The starting design is a 70-residue minibinder against the collagen triple helix repeat-containing protein from Dyadobacter; the target sequence used here may be only one domain of it.

Target sequence: MNAMKKQFTLAILLIGLVFMQGCKGPEGPAGPAGEGTPGATGPAGPTGPAGSANVFYSSWAAAGTWSKTTYNSLLRSYIDIAAPRITQDVLDKGLVLVYAKVNTSDNYVRQLPVTLKSQFTEEYIDYTLQINTLRIWSTPIAATVEPSTAYQFRYIVVPGGQAIRMNYEGLTYEEAKVLFNIKD

Starting binder sequence: EEYQANIIATRPLDGGRLLVATRATDEDGDEKISVAVWDNGRVSPYPIPAARIANASDEELIDIVDELAQ

Predicted complex (target, then binder):
Amino acid sequence: MNAMKKQFTLAILLIGLVFMQGCKGPEGPAGPAGEGTPGATGPAGPTGPAGSANVFYSSWAAAGTWSKTTYNSLLRSYIDIAAPRITQDVLDKGLVLVYAKVNTSDNYVRQLPVTLKSQFTEEYIDYTLQINTLRIWSTPIAATVEPSTAYQFRYIVVPGGQAIRMNYEGLTYEEAKVLFNIKD
Amino acid sequence: EEYQANIIATRPLDGGRLLVATRATDEDGDEKISVAVWDNGRVSPYPIPAARIANASDEELIDIVDELAQ
């Protein structure tokens, strides 16, 4: 199913009532500041700091060879990226952010989905999520276009059920790097 | 290969903002700590000397963020 639908679900759960209900009232501390700090790590996480939300991110990886298939009556290209942190919990309650570099001569990073338009071609790049797998799609819109094997992708997985109640969908890549302390 | 970033603490600030502290491990196994401000979906770095947080334990980082948010 469409990853955008999952992202809206996570965003709705991040409404501001949590901020106001858990704010620092005049009462003394109720214990550790657990309101914005979850009491447990994400599912299946390796050894890491206790009592915090786990966010996972990938290195940049080249697309490599694209496969073709007919999907929804259109011929499309796809690649599969192994993403073991995409669990059922992530699909139900979490969020996956996906970024692309599509021009080897610049450093621009684009968040998916994106339309890439040139003088003669146009392709739409989006993605679908399955357990353990991020599938990147490229769909030609104008003219037959073959997606580059040199396109690079990076993803961030935010597990569900954590006390992190911020809507990450609108983050720029630079903001995501600042927030999650991501190298490169 | 996947790398991990942990949000260690969040604390409310004036004006409905959040102070957010994060610890991440890079591909070299080095940990980096940062503090950021979340303001209505926008994120910016919080100015804090790197030496203040560079080797903070999670408990120390929580204490630092509590102090900064007061």

In the starting model, the binder's first strand lay along the target strand at Val55 to Ser58, sharing backbone hydrogen bonds, with binder Glu2 near target Arg85 and Tyr155. Binder strands 2 to 4 covered a second patch, Met166 to Asn181. There, binder Val20, Trp38 and Val43 packed on largely greasy target side chains, while binder Arg42 formed a salt bridge with target Glu175. Both the complexes and the judgments of binding came from structure prediction and the confidence placed in each interface, not from experiment.

## I7V, S34A and R42E

Three swaps were made together. Binder Ile7 packed on target Ala53 and paired with its backbone, binder Ser34 touched target Asn181, and binder Arg42 held target Glu175 and the backbone of target Gly170. Following I7V, S34A and R42E, the complex with the target was predicted to be much less stable. The model gave no dependable placement, so new contacts cannot be read. R42E sets acid against acid at Glu175, a possible cause, but the three swaps were not separated. The reference stayed as it was.

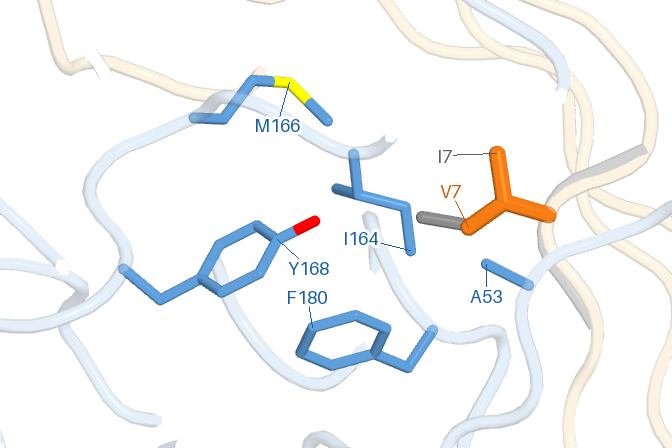
I7V in orange over the old side chain in gray, with target residues Ala53, Ile164, Met166, Tyr168 and Phe180 in blue. Throughout, dashed lines are the polar contacts of just the one model drawn; the discussion ignores those that don't recur across predictions.

## T22M

Binder Thr22, on strand 2, used its side chain to hydrogen-bond the backbone of target Leu179 and also packed on target Phe180. It was T22M that was being evaluated, and the resulting binder was predicted to be a far looser binder of the target than the reference. Its position on the target could not be modelled reliably. Methionine is greasy and cannot replace threonine's hydroxyl hydrogen bond, which probably mattered. The starting design remained the reference.

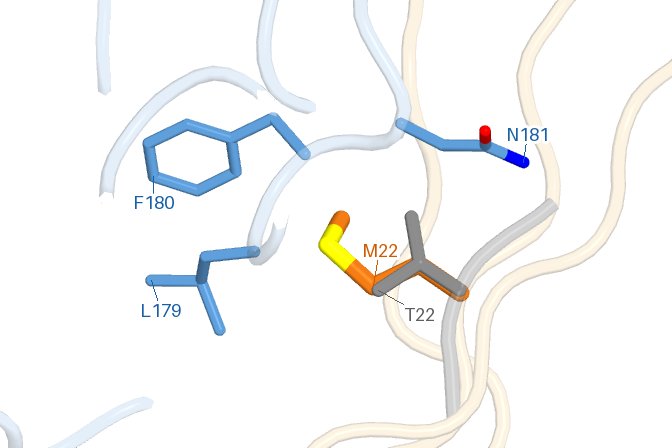
T22M, with target residues Leu179, Phe180 and Asn181.

## W38M

Binder Trp38, on strand 3, spread over target Met166, Asn167, Tyr168, Leu171 and Leu179, the widest contact of any binder side chain. The W38M variant was predicted to bind the target less avidly than the reference, by a plain rather than a large margin. No trustworthy pose came with it. Methionine is also greasy but lacks the broad aromatic face, which may be what this patch rewards. The swap was dropped.

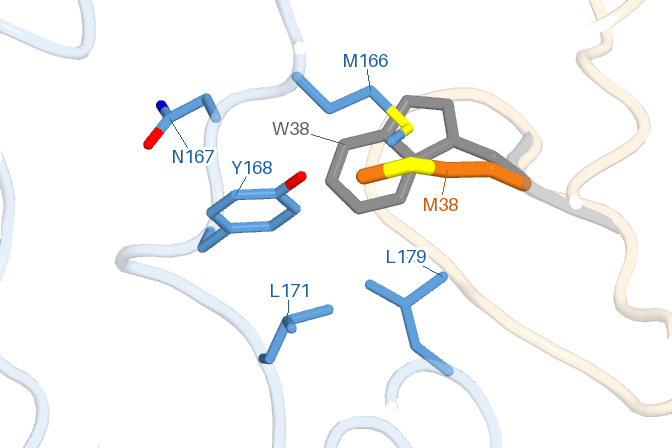
W38M, with target residues Met166, Asn167, Tyr168, Leu171 and Leu179.

## Q4Y and W38V

Binder Gln4, on strand 1, hydrogen-bonded target Asn54 and packed on target Phe56; Trp38 made the broad contact just described. Following Q4Y and W38V, the complex with the target was predicted to be less stable. The new arrangement was too uncertain to interpret. Valine covers much less surface than tryptophan, in keeping with the W38M result, though Q4Y may have contributed. The reference was unchanged.

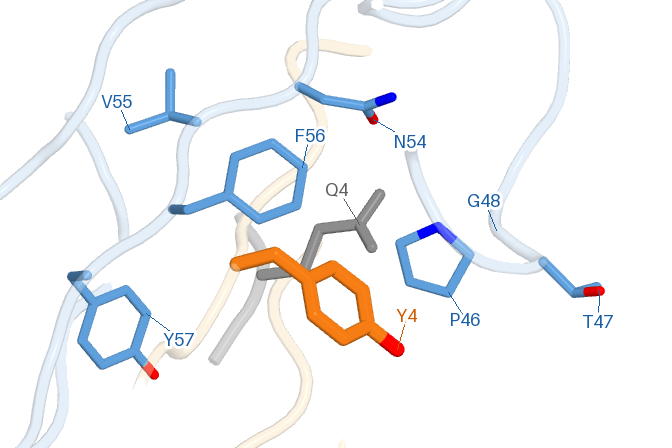
Q4Y, with target residues Pro46, Thr47, Gly48, Asn54, Val55, Phe56 and Tyr57.

## R11H, L18P and R42L

Binder Arg11 had no steady target contact, binder Leu18 packed on target Met166, and Arg42 kept its salt bridge with target Glu175. It was R11H, L18P and R42L that were being evaluated together, and the result was predicted to be a far looser binder of the target than the reference. Again, the model did not settle on a pose. R42L discards the positive charge facing Glu175, a likely cost, but the swaps cannot be ranked against one another. None was kept.

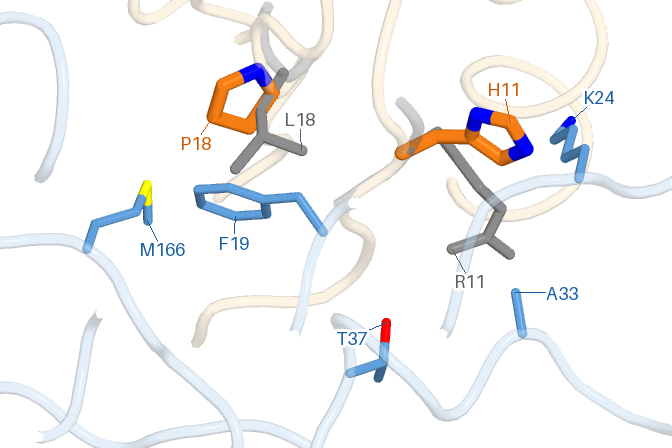
R11H and L18P, with target residues Phe19, Lys24, Ala33, Thr37 and Met166.

## K32S

Binder Lys32, on strand 3, met target Asn181 only through a hydrogen bond from its own backbone. The K32S variant was predicted to bind the target more avidly than the reference. The pose shifted: Ser32 kept the backbone bond and added one from its side chain to Asn181, while binder Asp26 and Asp28 lost their contacts with target Lys183. A short polar side chain seems to suit Asn181, and the gain appeared despite the lost salt bridge. This variant became the reference.

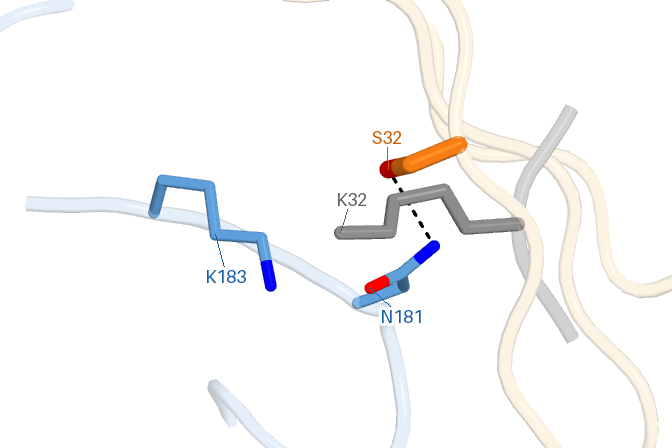
K32S, with target residues Asn181 and Lys183.

## V43H

Binder Val43, on strand 4, packed on target Glu175, Val178 and Leu179, and its backbone hydrogen-bonded Glu175. Following V43H, the complex with the target was predicted to be much less stable. No reliable contacts could be assigned to His43. Histidine is more polar than valine, and probably a poor match for the greasy surface of Val178 and Leu179. The reference kept its valine.

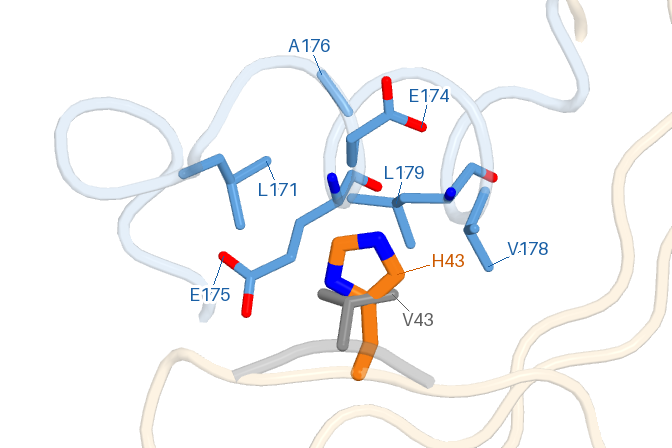
V43H, with target residues Leu171, Glu174, Glu175, Ala176, Val178 and Leu179.

## Y3R, Q4I and G41Y

Binder Tyr3 paired with the backbone of target Tyr57 and packed on target Tyr57, Ser58 and Ser59. Gln4 held target Asn54 and Phe56, and binder Gly41 only grazed target Leu171 and Glu175. It was Y3R, Q4I and G41Y that were being evaluated, and the resulting binder was predicted to be far looser on the target than the reference. The binding pose was left unresolved. Y3R puts a full charge where an uncharged ring had packed, one possible reason among three swaps. All three were set aside.

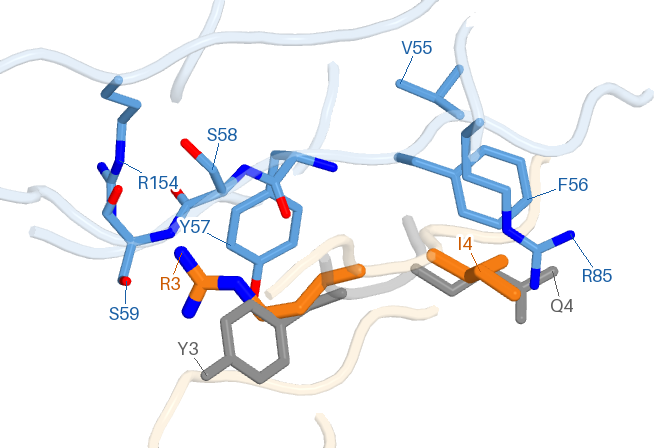
Y3R and Q4I, with target residues Val55, Phe56, Tyr57, Ser58, Ser59, Arg85 and Arg154.

## E2K

Binder Glu2, near the start of strand 1, packed on target Ala83, Pro84, Arg85 and Tyr155, with hydrogen bonds to Tyr155 and the backbone of Arg85. The E2K variant was predicted to bind the target far less avidly than the reference. In the shifted pose, Lys2 made only a faint contact with target Tyr57, and contacts made by binder Ala5, Thr22 and Thr25 disappeared. Lysine's positive charge probably sits badly near Arg85. Glu2 stayed.

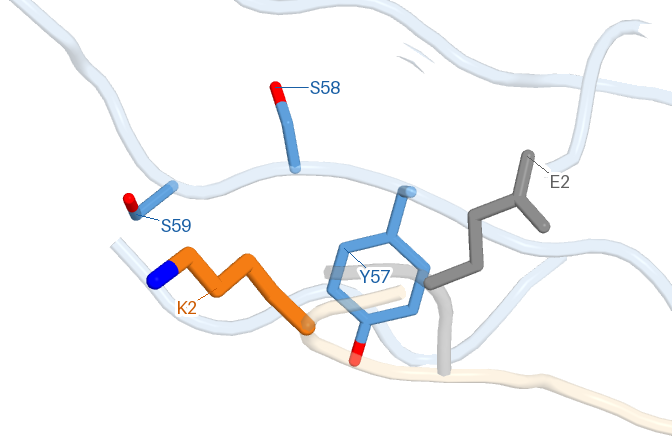
E2K, with target residues Tyr57, Ser58 and Ser59.

## L18F

Binder Leu18, on strand 2, packed on target Met166. Following L18F, the complex with the target was predicted to be more stable. The pose moved, and Phe18 left Met166 to pack on target Gly42 and Pro43, in the glycine- and proline-rich stretch. A larger, aromatic side chain may find more to rest on there. L18F was carried forward into the reference.

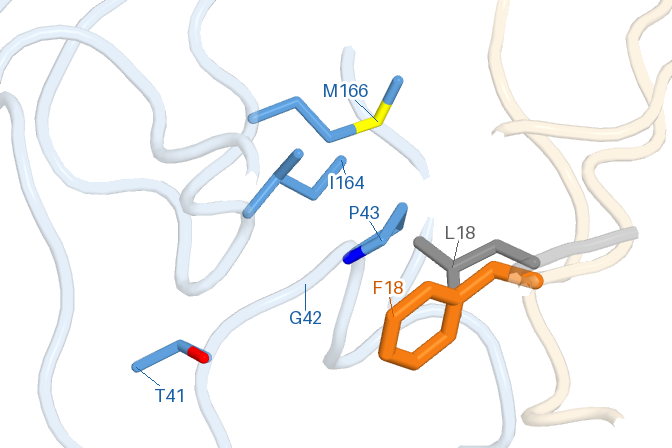
L18F, with target residues Thr41, Gly42, Pro43, Ile164 and Met166.

## A5F, V20I and R42Y

Binder Ala5 paired with the backbone of target Val55 and packed on target Tyr57 and Phe180. Binder Val20 packed on target Leu179, and Arg42 still bridged to target Glu175. It was A5F, V20I and R42Y that were being evaluated, and the resulting binder was predicted to be a far looser binder of the target than the reference. No firm set of new contacts emerged. Phenylalanine is much bulkier than alanine and may crowd strand 1, but R42Y also removed a charge, so blame cannot be assigned. The reference held.

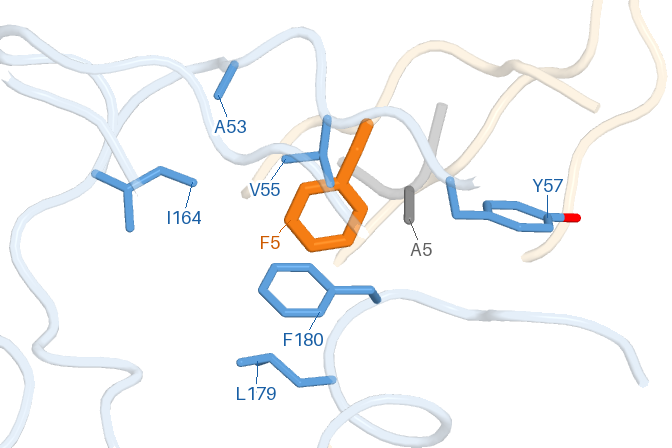
A5F, with target residues Ala53, Val55, Tyr57, Ile164, Leu179 and Phe180.

## Y3M and Q4P

Tyr3 still paired with target Tyr57 and packed on Tyr57, Ser58 and Ser59; in the current pose, Gln4 packed on target Phe56 without its earlier hydrogen bond. The Y3M and Q4P variant was predicted to bind the target more avidly than the reference. The pose shifted, yet Met3 and Pro4 touched the same target residues as before, so the contacts do not explain the gain. Both swaps entered the reference, their separate effects unknown.

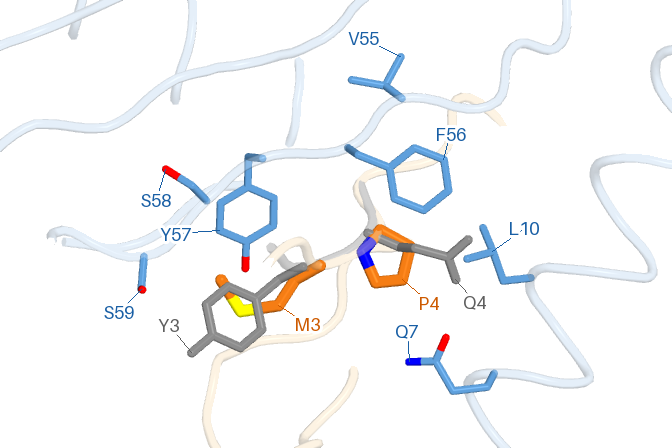
Y3M and Q4P, with target residues Gln7, Leu10, Val55, Phe56, Tyr57, Ser58 and Ser59.

## E2A, P4H and E27L

Glu2 kept its contacts around target Arg85 and Tyr155, Pro4 packed on target Phe56, and binder Glu27 lightly touched target Ser59. Following E2A, P4H and E27L, the complex with the target was predicted to be much less stable. His4 still packed on Phe56, but Ala2 and Leu27 had no steady contact, and binder Ala5 and Asn6 lost some of theirs. Alanine cannot supply Glu2's hydrogen bonds, a plausible contributor. The reference did not change.

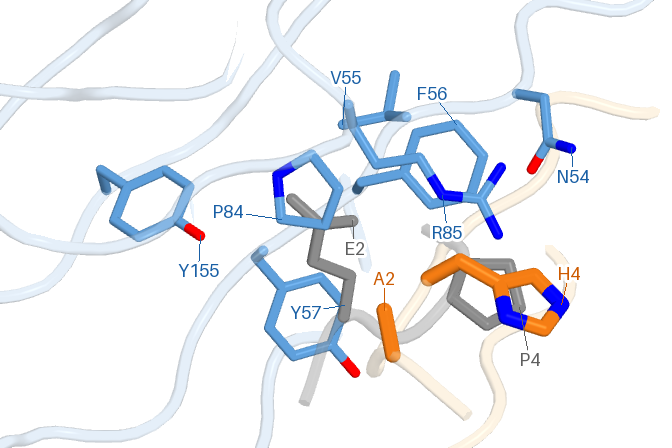
E2A and P4H, with target residues Asn54, Val55, Phe56, Tyr57, Pro84, Arg85 and Tyr155.

## T10V

Binder Thr10, on strand 1, paired with the backbone of target Ala50, used its side chain to hydrogen-bond the backbones of Ala50 and Gly51, and packed on target Ile164. It was T10V that was being evaluated, and the resulting binder was predicted to be a far looser binder of the target than the reference. Its placement was too doubtful to read. Valine is close to threonine in size but has no hydroxyl, so the lost hydrogen bonds are the likely cause. Thr10 was retained.

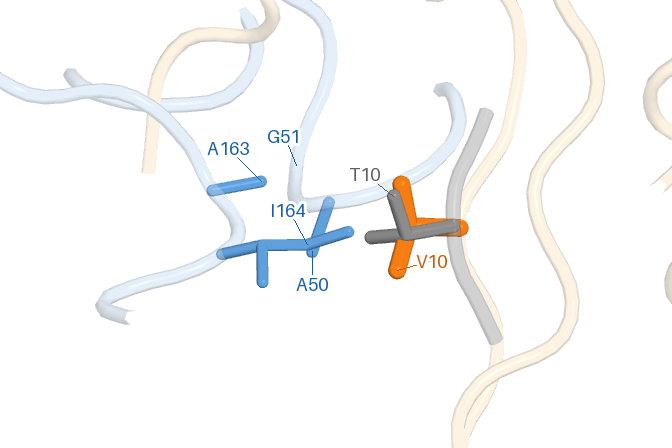
T10V, with target residues Ala50, Gly51, Ala163 and Ile164.

## E1N, M3H and S34G

Binder Glu1 paired with the backbone of target Ser59, Met3 packed on target Tyr57, Ser58 and Ser59, and Ser34 packed on target Asn181. The E1N, M3H and S34G variant was predicted to bind the target more avidly than the reference. Asn1 kept its pairing, His3 stayed on Tyr57 and gained a hydrogen bond to Ser59, and Gly34 made only slight contact with Asn181. Elsewhere, Ser32 bonded the backbone of Asn181 and binder Ala36 reached target Leu179. Histidine's polar ring may suit Ser59, though the three swaps were not tested apart. Together they became the reference.

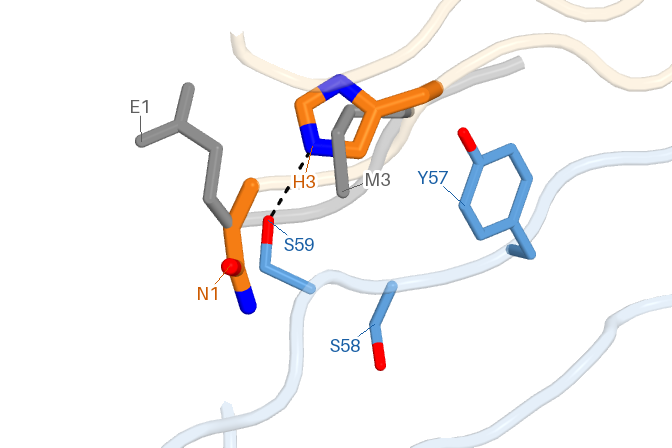
M3H and E1N, with target residues Tyr57, Ser58 and Ser59.

## The design that came out ahead

This last reference was the best overall, predicted to bind far better than the starting design. It carries E1N, Y3H, Q4P, L18F, K32S and S34G.

Final binder sequence: NEHPANIIATRPLDGGRFLVATRATDEDGDESIGVAVWDNGRVSPYPIPAARIANASDEELIDIVDELAQ

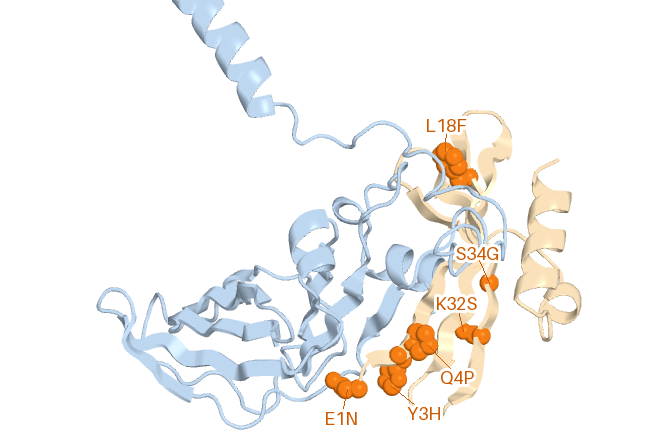
The whole final complex, target in pale blue and binder in pale orange, with the side chains that differ from the start as orange spheres.

## What this target wants from a binder

The predictions favor a first strand that pairs with target Ala53 to Tyr57. At its start, position 2 should be acidic: lysine alone was costly near Arg85, and alanine fared badly in company. Position 3 accepted tyrosine, methionine and histidine, while arginine appeared only in a failed group. Proline at position 4 came with a gain, but never alone. Position 10 needs threonine's hydroxyl, and small Ala5 is the safer choice.

Across the second patch, the predictions favor threonine at 22 for its hydrogen bond to Leu179, valine rather than histidine at 43 against Val178 and Leu179, and tryptophan at 38. Phenylalanine at 18 and serine at 32 each helped alone. Arg42 is best left facing Glu175; glutamate, leucine and tyrosine there all appeared in losing variants, though always with other swaps.

What to avoid, then, is positive charge near Arg85, lost hydroxyls at positions 10 and 22, a polar ring at 43, and a smaller side chain at 38.